# An antibody Fv against a PilZ domain-containing protein

The surface covered by this antibody consisted mainly of beta strands and adjoining loops of a PilZ domain-containing protein. It presented hydrophobic and polar side chains, an exposed glutamate and a cluster of basic residues.

Target sequence: MLNRRRLFRVRIKGFEQATMINYANKKSTYNIILINISGNGLSFMSRKKFPISKYNKYTFRFELEGEKFELEGYIVRNSFKEEDRYIKYGVKLITLSTKKESELIRRINKYQSRHYRNNILEDQKY

Starting antibody: VH: QVQLQESGPGLVKPSQTLSLTCSFSGFSLSSGEEGVGWIRQPSGKGLEWLAHIRSNDRKSYNPSLKSRLTISKDTSKNQVSLKITSVTAADTAVYFCARLRSPPFRFDSWGQGTLVTVSS VL: DIQMTQSTSSLSASVGDRVTITCRASQSIDDFINWYQQKPGKAVKLLIYWGDYLQSGVPSRFSGSGSGTDYTLTISSLQQEDFATYFCQQTRPGSFTFGQGTKLEIK

All structures and rankings here came from computation, not from measurements of binding. Residues were numbered sequentially along each chain, without an antibody numbering scheme. Each variant was made from and compared with the reference, meaning the best design up to that point.

## The heavy-chain loops over target residues 11 to 17

Heavy-chain E33Y replaced a CDR-H1 glutamate that formed a salt bridge with target R11 and lay against G14 and F15. The variant ranked higher and became the reference. Tyrosine gave up the salt bridge but still covered G14 and F15, while heavy-chain R58 gained contacts with target E16 and Y111. An uncharged side chain may have suited this loop better.

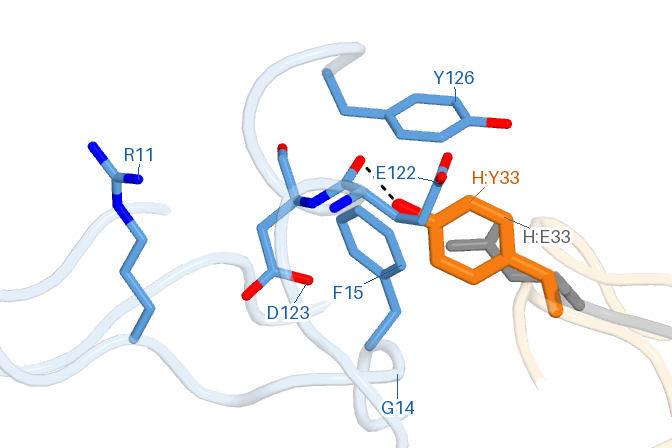
Heavy-chain E33Y, with the old side chain in gray, the new one in orange, and target residues including R11, G14 and F15 in blue. Throughout, dashed lines are the polar contacts of just the one model drawn; some don't hold up in repeat predictions, and the text doesn't count them.

In CDR-H3, heavy-chain F105S removed a ring that rested on target Q17. This mutation was predicted to diminish binding. No reliable pose emerged, so the idea that serine was too small to fill the space remained an inference.

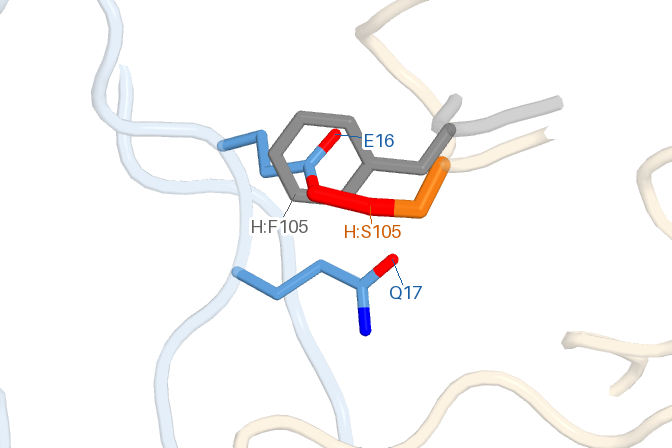
Heavy-chain F105S beside target E16 and Q17.

## The light-chain side of the interface

Light-chain Y53D changed a CDR-L2 tyrosine that lay against target R47, D84 and R85 and hydrogen-bonded to the backbone of the latter two. The variant ranked far lower, and its placement on the target was uncertain. Although aspartate might seem suited to nearby arginines, it probably could not replace the ring's reach and surface.

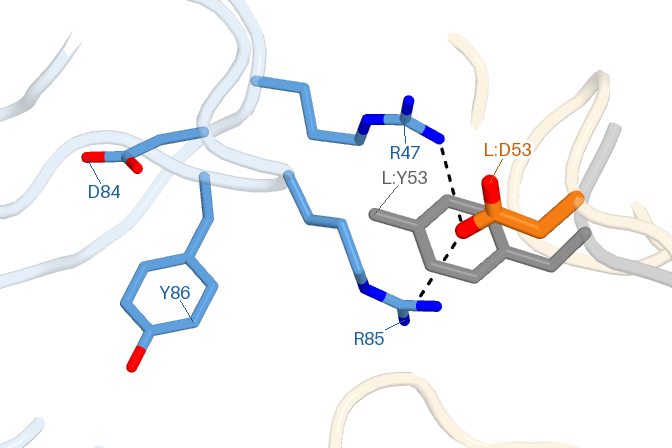
Light-chain Y53D with target R47, D84, R85 and Y86.

Light-chain R92V shortened a CDR-L3 residue that touched and hydrogen-bonded to target N31. It was predicted to boost binding and was carried forward. Valine stayed against N31, and light-chain D30 gained a hydrogen bond to that residue and a salt bridge with target K48, although heavy-chain R58 lost target Y111. Removing the arginine may have freed D30 to engage the target.

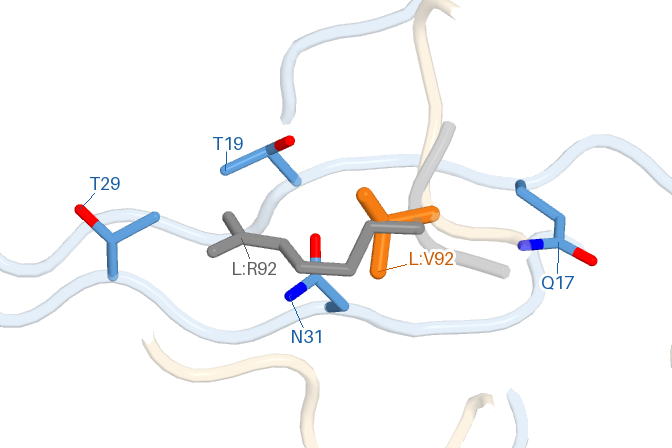
Light-chain R92V near target Q17, T19, T29 and N31.

## Around target K13 and the central strands

Heavy-chain S55M lengthened a CDR-H2 serine that had no consistent contact with the target. The ranking hardly moved, so serine stayed. Methionine reached target K13 and heavy-chain N56 gained contacts with target H115 and N118, but the salt bridge from light-chain D30 to target K48 disappeared. These changes may have offset each other, or each mattered little.

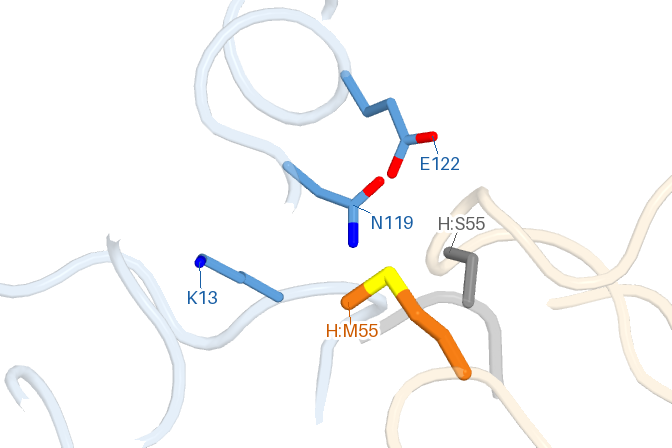
Heavy-chain S55M near target K13, N119 and E122.

Heavy-chain F105N put a polar amide in place of the ring resting on target Q17. The result ranked far lower. Asparagine found no lasting contact and the antibody shifted, breaking the links from heavy-chain R54 to the target F15 backbone, heavy-chain P103 to target I33, and light-chain D30 to target K48. Together with F105S, this suggested that the ring helped seat the surrounding loops.

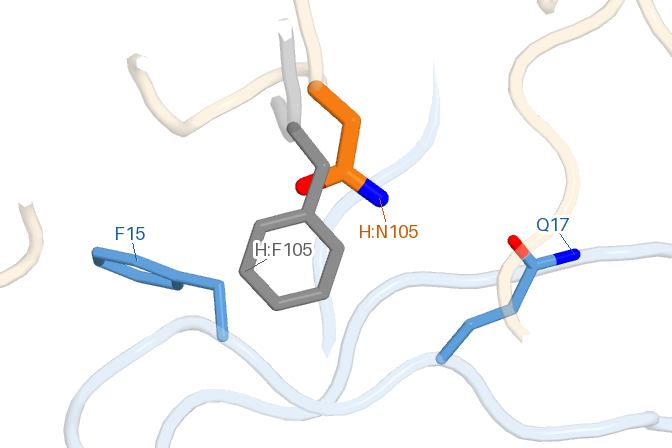
Heavy-chain F105N beside target F15 and Q17.

Light-chain F32V trimmed a CDR-L1 ring that spanned target Q17, N31, I32 and I33. Predicted binding diminished sharply, and the complex could not be modelled with confidence. Valine, though hydrophobic, was probably too short to cover these strands.

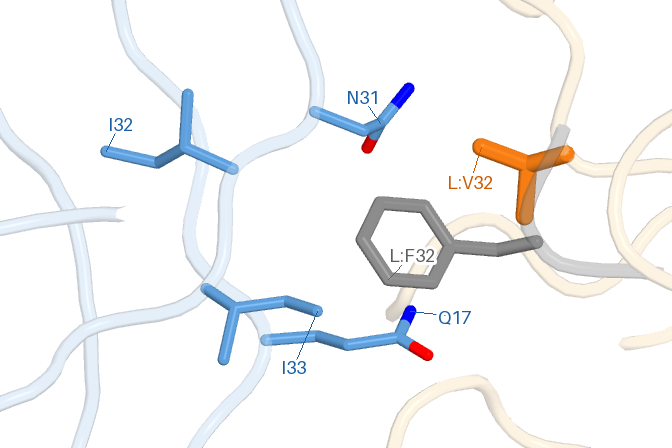
Light-chain F32V with target Q17, N31, I32 and I33.

Heavy-chain S55T added a methyl group to the serine that lacked a regular target partner. The variant ranked level with the reference and was not kept. Threonine likewise made no sustained contact, which plausibly explained the tie.

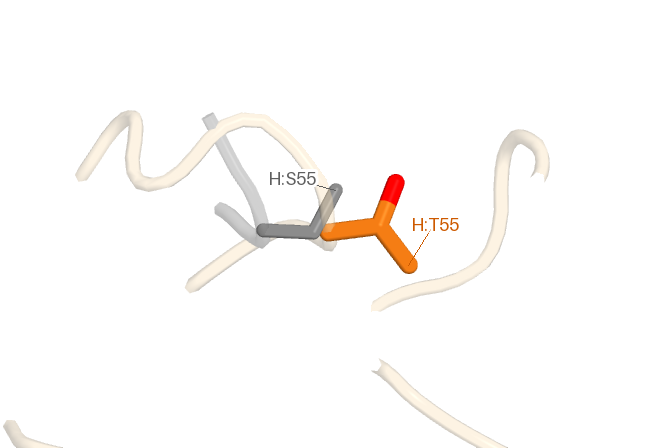
Heavy-chain S55T, with no target residue near enough to be drawn.

## The charged flanks at target E16, R47 and K48

Heavy-chain R58P removed an arginine that lay against target E16, formed a salt bridge with it and hydrogen-bonded to the K13 backbone. This variant ranked lower. Proline replaced none of those interactions, heavy-chain R54 lost its bond to the target F15 backbone, and light-chain D30 lost its salt bridge. Both the missing charge and proline's constrained backbone could have contributed.

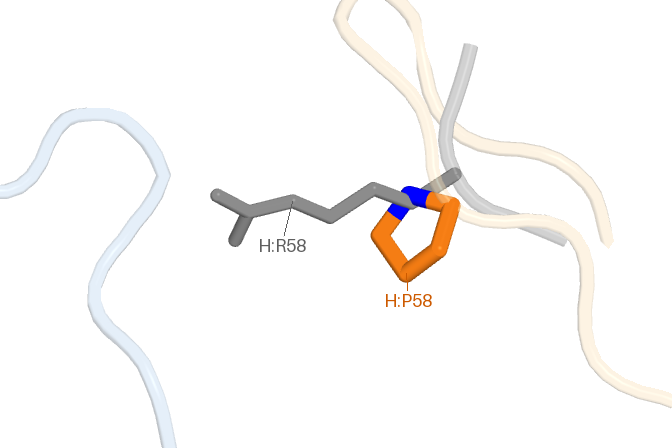
Heavy-chain R58P, with the old binder laid onto the new pose and no target residue near enough to be drawn.

Light-chain D30H exchanged the aspartate that paired with target K48 and hydrogen-bonded to both the backbone and side chain of target N31. A large fall in predicted binding followed. In a shifted pose, histidine bonded to the target T29 backbone and leaned on Y30 and N31. The bulkier ring, lacking a negative charge, apparently could not reproduce the aspartate's network.

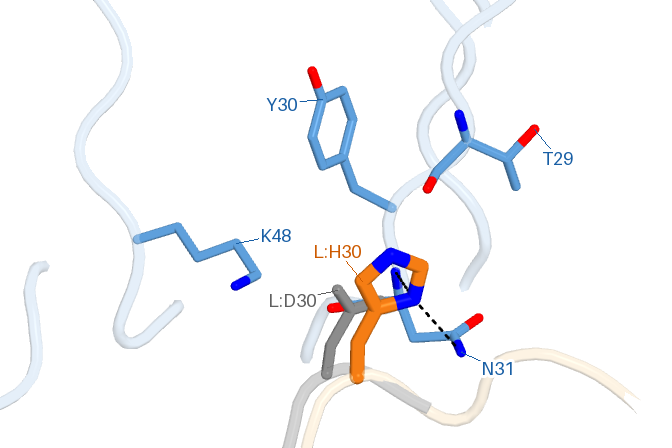
Light-chain D30H with target T29, Y30, N31 and K48.

Light-chain D52E added a methylene to an aspartate that formed salt bridges with target R47 and R85. It ranked lower. Glutamate kept both bridges and pressed against R47, which also paired with light-chain D31, but light-chain D30 lost its bridge to target K48. The contacts did not clearly explain the drop, though the longer side chain may have fitted less comfortably.

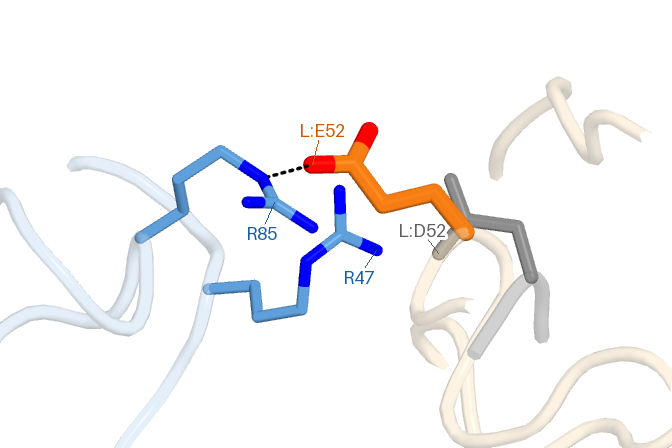
Light-chain D52E beside target R47 and R85.

## The rim of the interface

Heavy-chain Y33L replaced the tyrosine that now touched target F15 and hydrogen-bonded to N119. Predicted binding was essentially unchanged, and tyrosine remained. Leucine kept the F15 contact without the hydrogen bond, suggesting that nonpolar contact mattered more here than the hydroxyl or the aromatic ring.

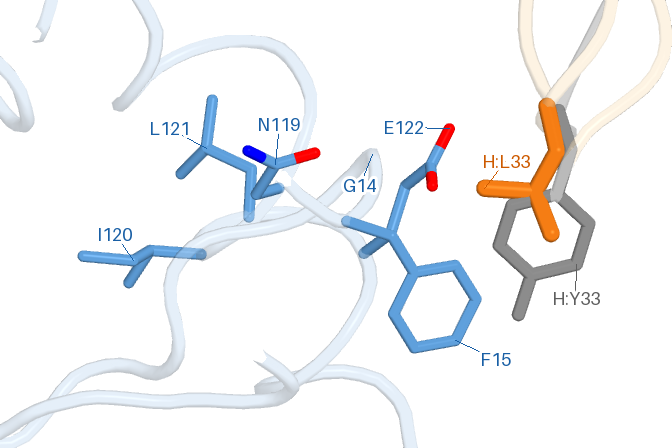
Heavy-chain Y33L near target G14, F15 and N119 through E122.

Light-chain Y53R put a positive charge where tyrosine contacted target R47, D84 and R85 and bonded to the D84 backbone. The mutation was predicted to diminish binding. Arginine preserved the backbone bond and still touched R47 and D84, but it lost R85 and probably repelled R47. With both charged replacements ranking lower, a neutral ring seemed the better match.

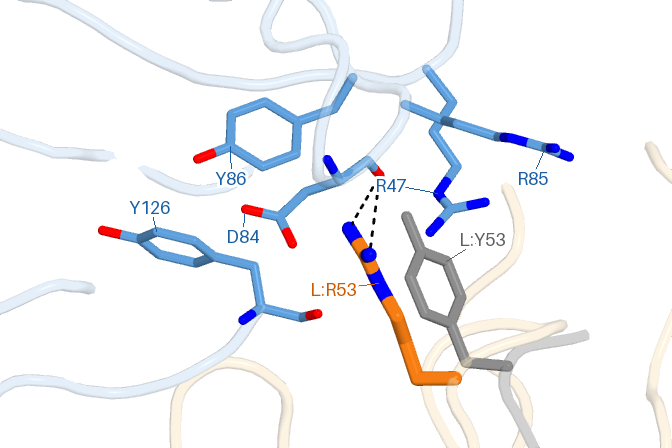
Light-chain Y53R with target R47, D84, R85 and Y86.

Heavy-chain N56D introduced an acid at a position linked to target H115 by a backbone hydrogen bond. The two designs ranked about equally, so the reference stood. Aspartate touched H115 without that bond, which was therefore probably a minor contributor.

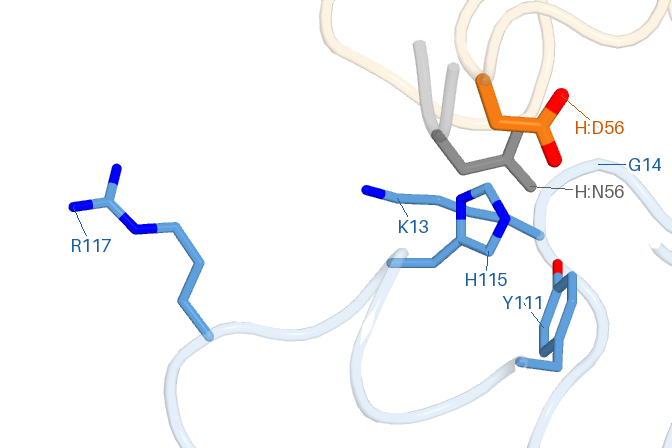
Heavy-chain N56D near target K13, G14, Y111 and H115.

## The strand carrying target E16 and Q17

Light-chain F96W enlarged a CDR-L3 ring that had no persistent target contact. The variant ranked higher and became the reference. Tryptophan lay against target Q17 and hydrogen-bonded to it. The indole likely supplied both the reach and the hydrogen-bond donor that phenylalanine lacked.

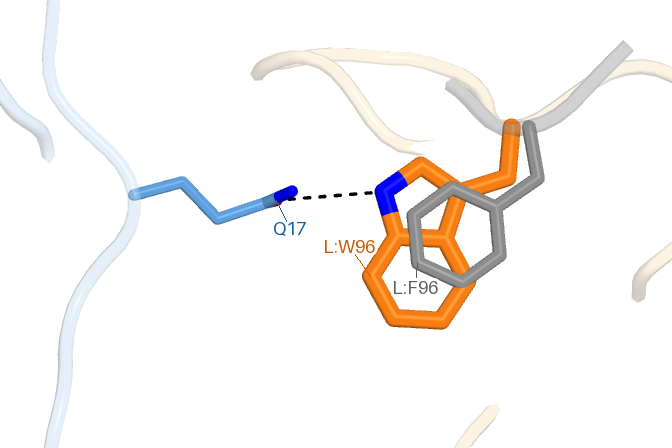
Light-chain F96W beside target Q17.

Heavy-chain S60R replaced a CDR-H2 serine that did not regularly touch the target. It was predicted to boost binding and was retained. Arginine formed a salt bridge with target E16, alongside heavy-chain R54 and R58. In addition, R58 regained its hydrogen bond to target Y111, and light-chain P93 met target T19. The long, positive side chain probably helped by reaching an acid beyond serine's range.

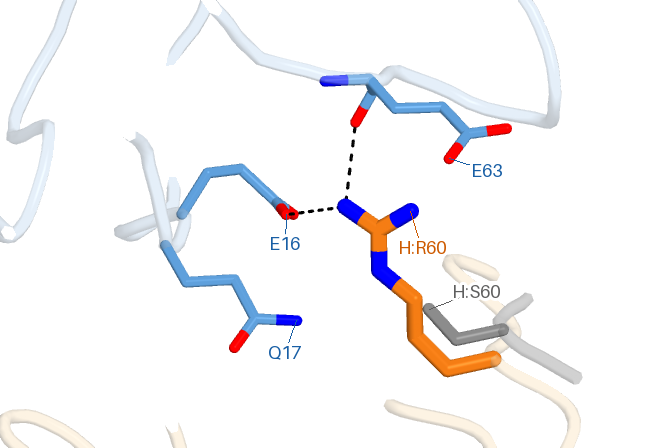
Heavy-chain S60R with target E16, Q17 and E63.

## The interface as a whole

The best design carried heavy-chain E33Y+S60R and light-chain R92V+F96W. It ranked far higher than the start, and its interface was predicted with confidence.

Final antibody: VH: QVQLQESGPGLVKPSQTLSLTCSFSGFSLSSGYEGVGWIRQPSGKGLEWLAHIRSNDRKRYNPSLKSRLTISKDTSKNQVSLKITSVTAADTAVYFCARLRSPPFRFDSWGQGTLVTVSS VL: DIQMTQSTSSLSASVGDRVTITCRASQSIDDFINWYQQKPGKAVKLLIYWGDYLQSGVPSRFSGSGSGTDYTLTISSLQQEDFATYFCQQTVPGSWTFGQGTKLEIK

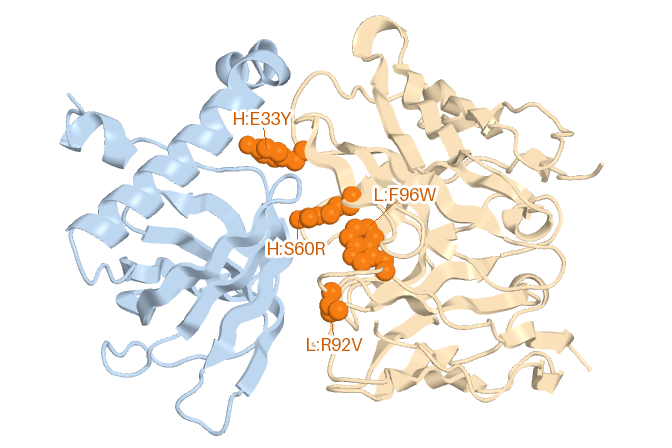
The final complex, with the target in pale blue, the binder in pale orange and the side chains that differ from the start as orange spheres.

The predictions favored complementary charge on each flank of the site: arginines at heavy-chain 54, 58 and 60 around target E16, and aspartates at light-chain 30 and 52 facing target K48, R47 and R85. They also favored aromatic rings at light-chain 32 over the strands, light-chain 53 beside the basic cluster, and heavy-chain 105, whose role may have been structural. Tryptophan suited light-chain 96 next to target Q17, valine suited light-chain 92, and either tyrosine or leucine suited heavy-chain 33 over target F15. Heavy-chain P103 and light-chain W50 covered target I33 and M45, although they, like heavy-chain R54, were never varied.

The mutations tried at heavy-chain 55 and 56 made little difference. The predictions argued against shrinking the rings at light-chain 32 and heavy-chain 105, placing either charge at light-chain 53, putting proline at heavy-chain 58, or exchanging the aspartates at light-chain 30 and 52 for larger side chains, even when the charge was preserved.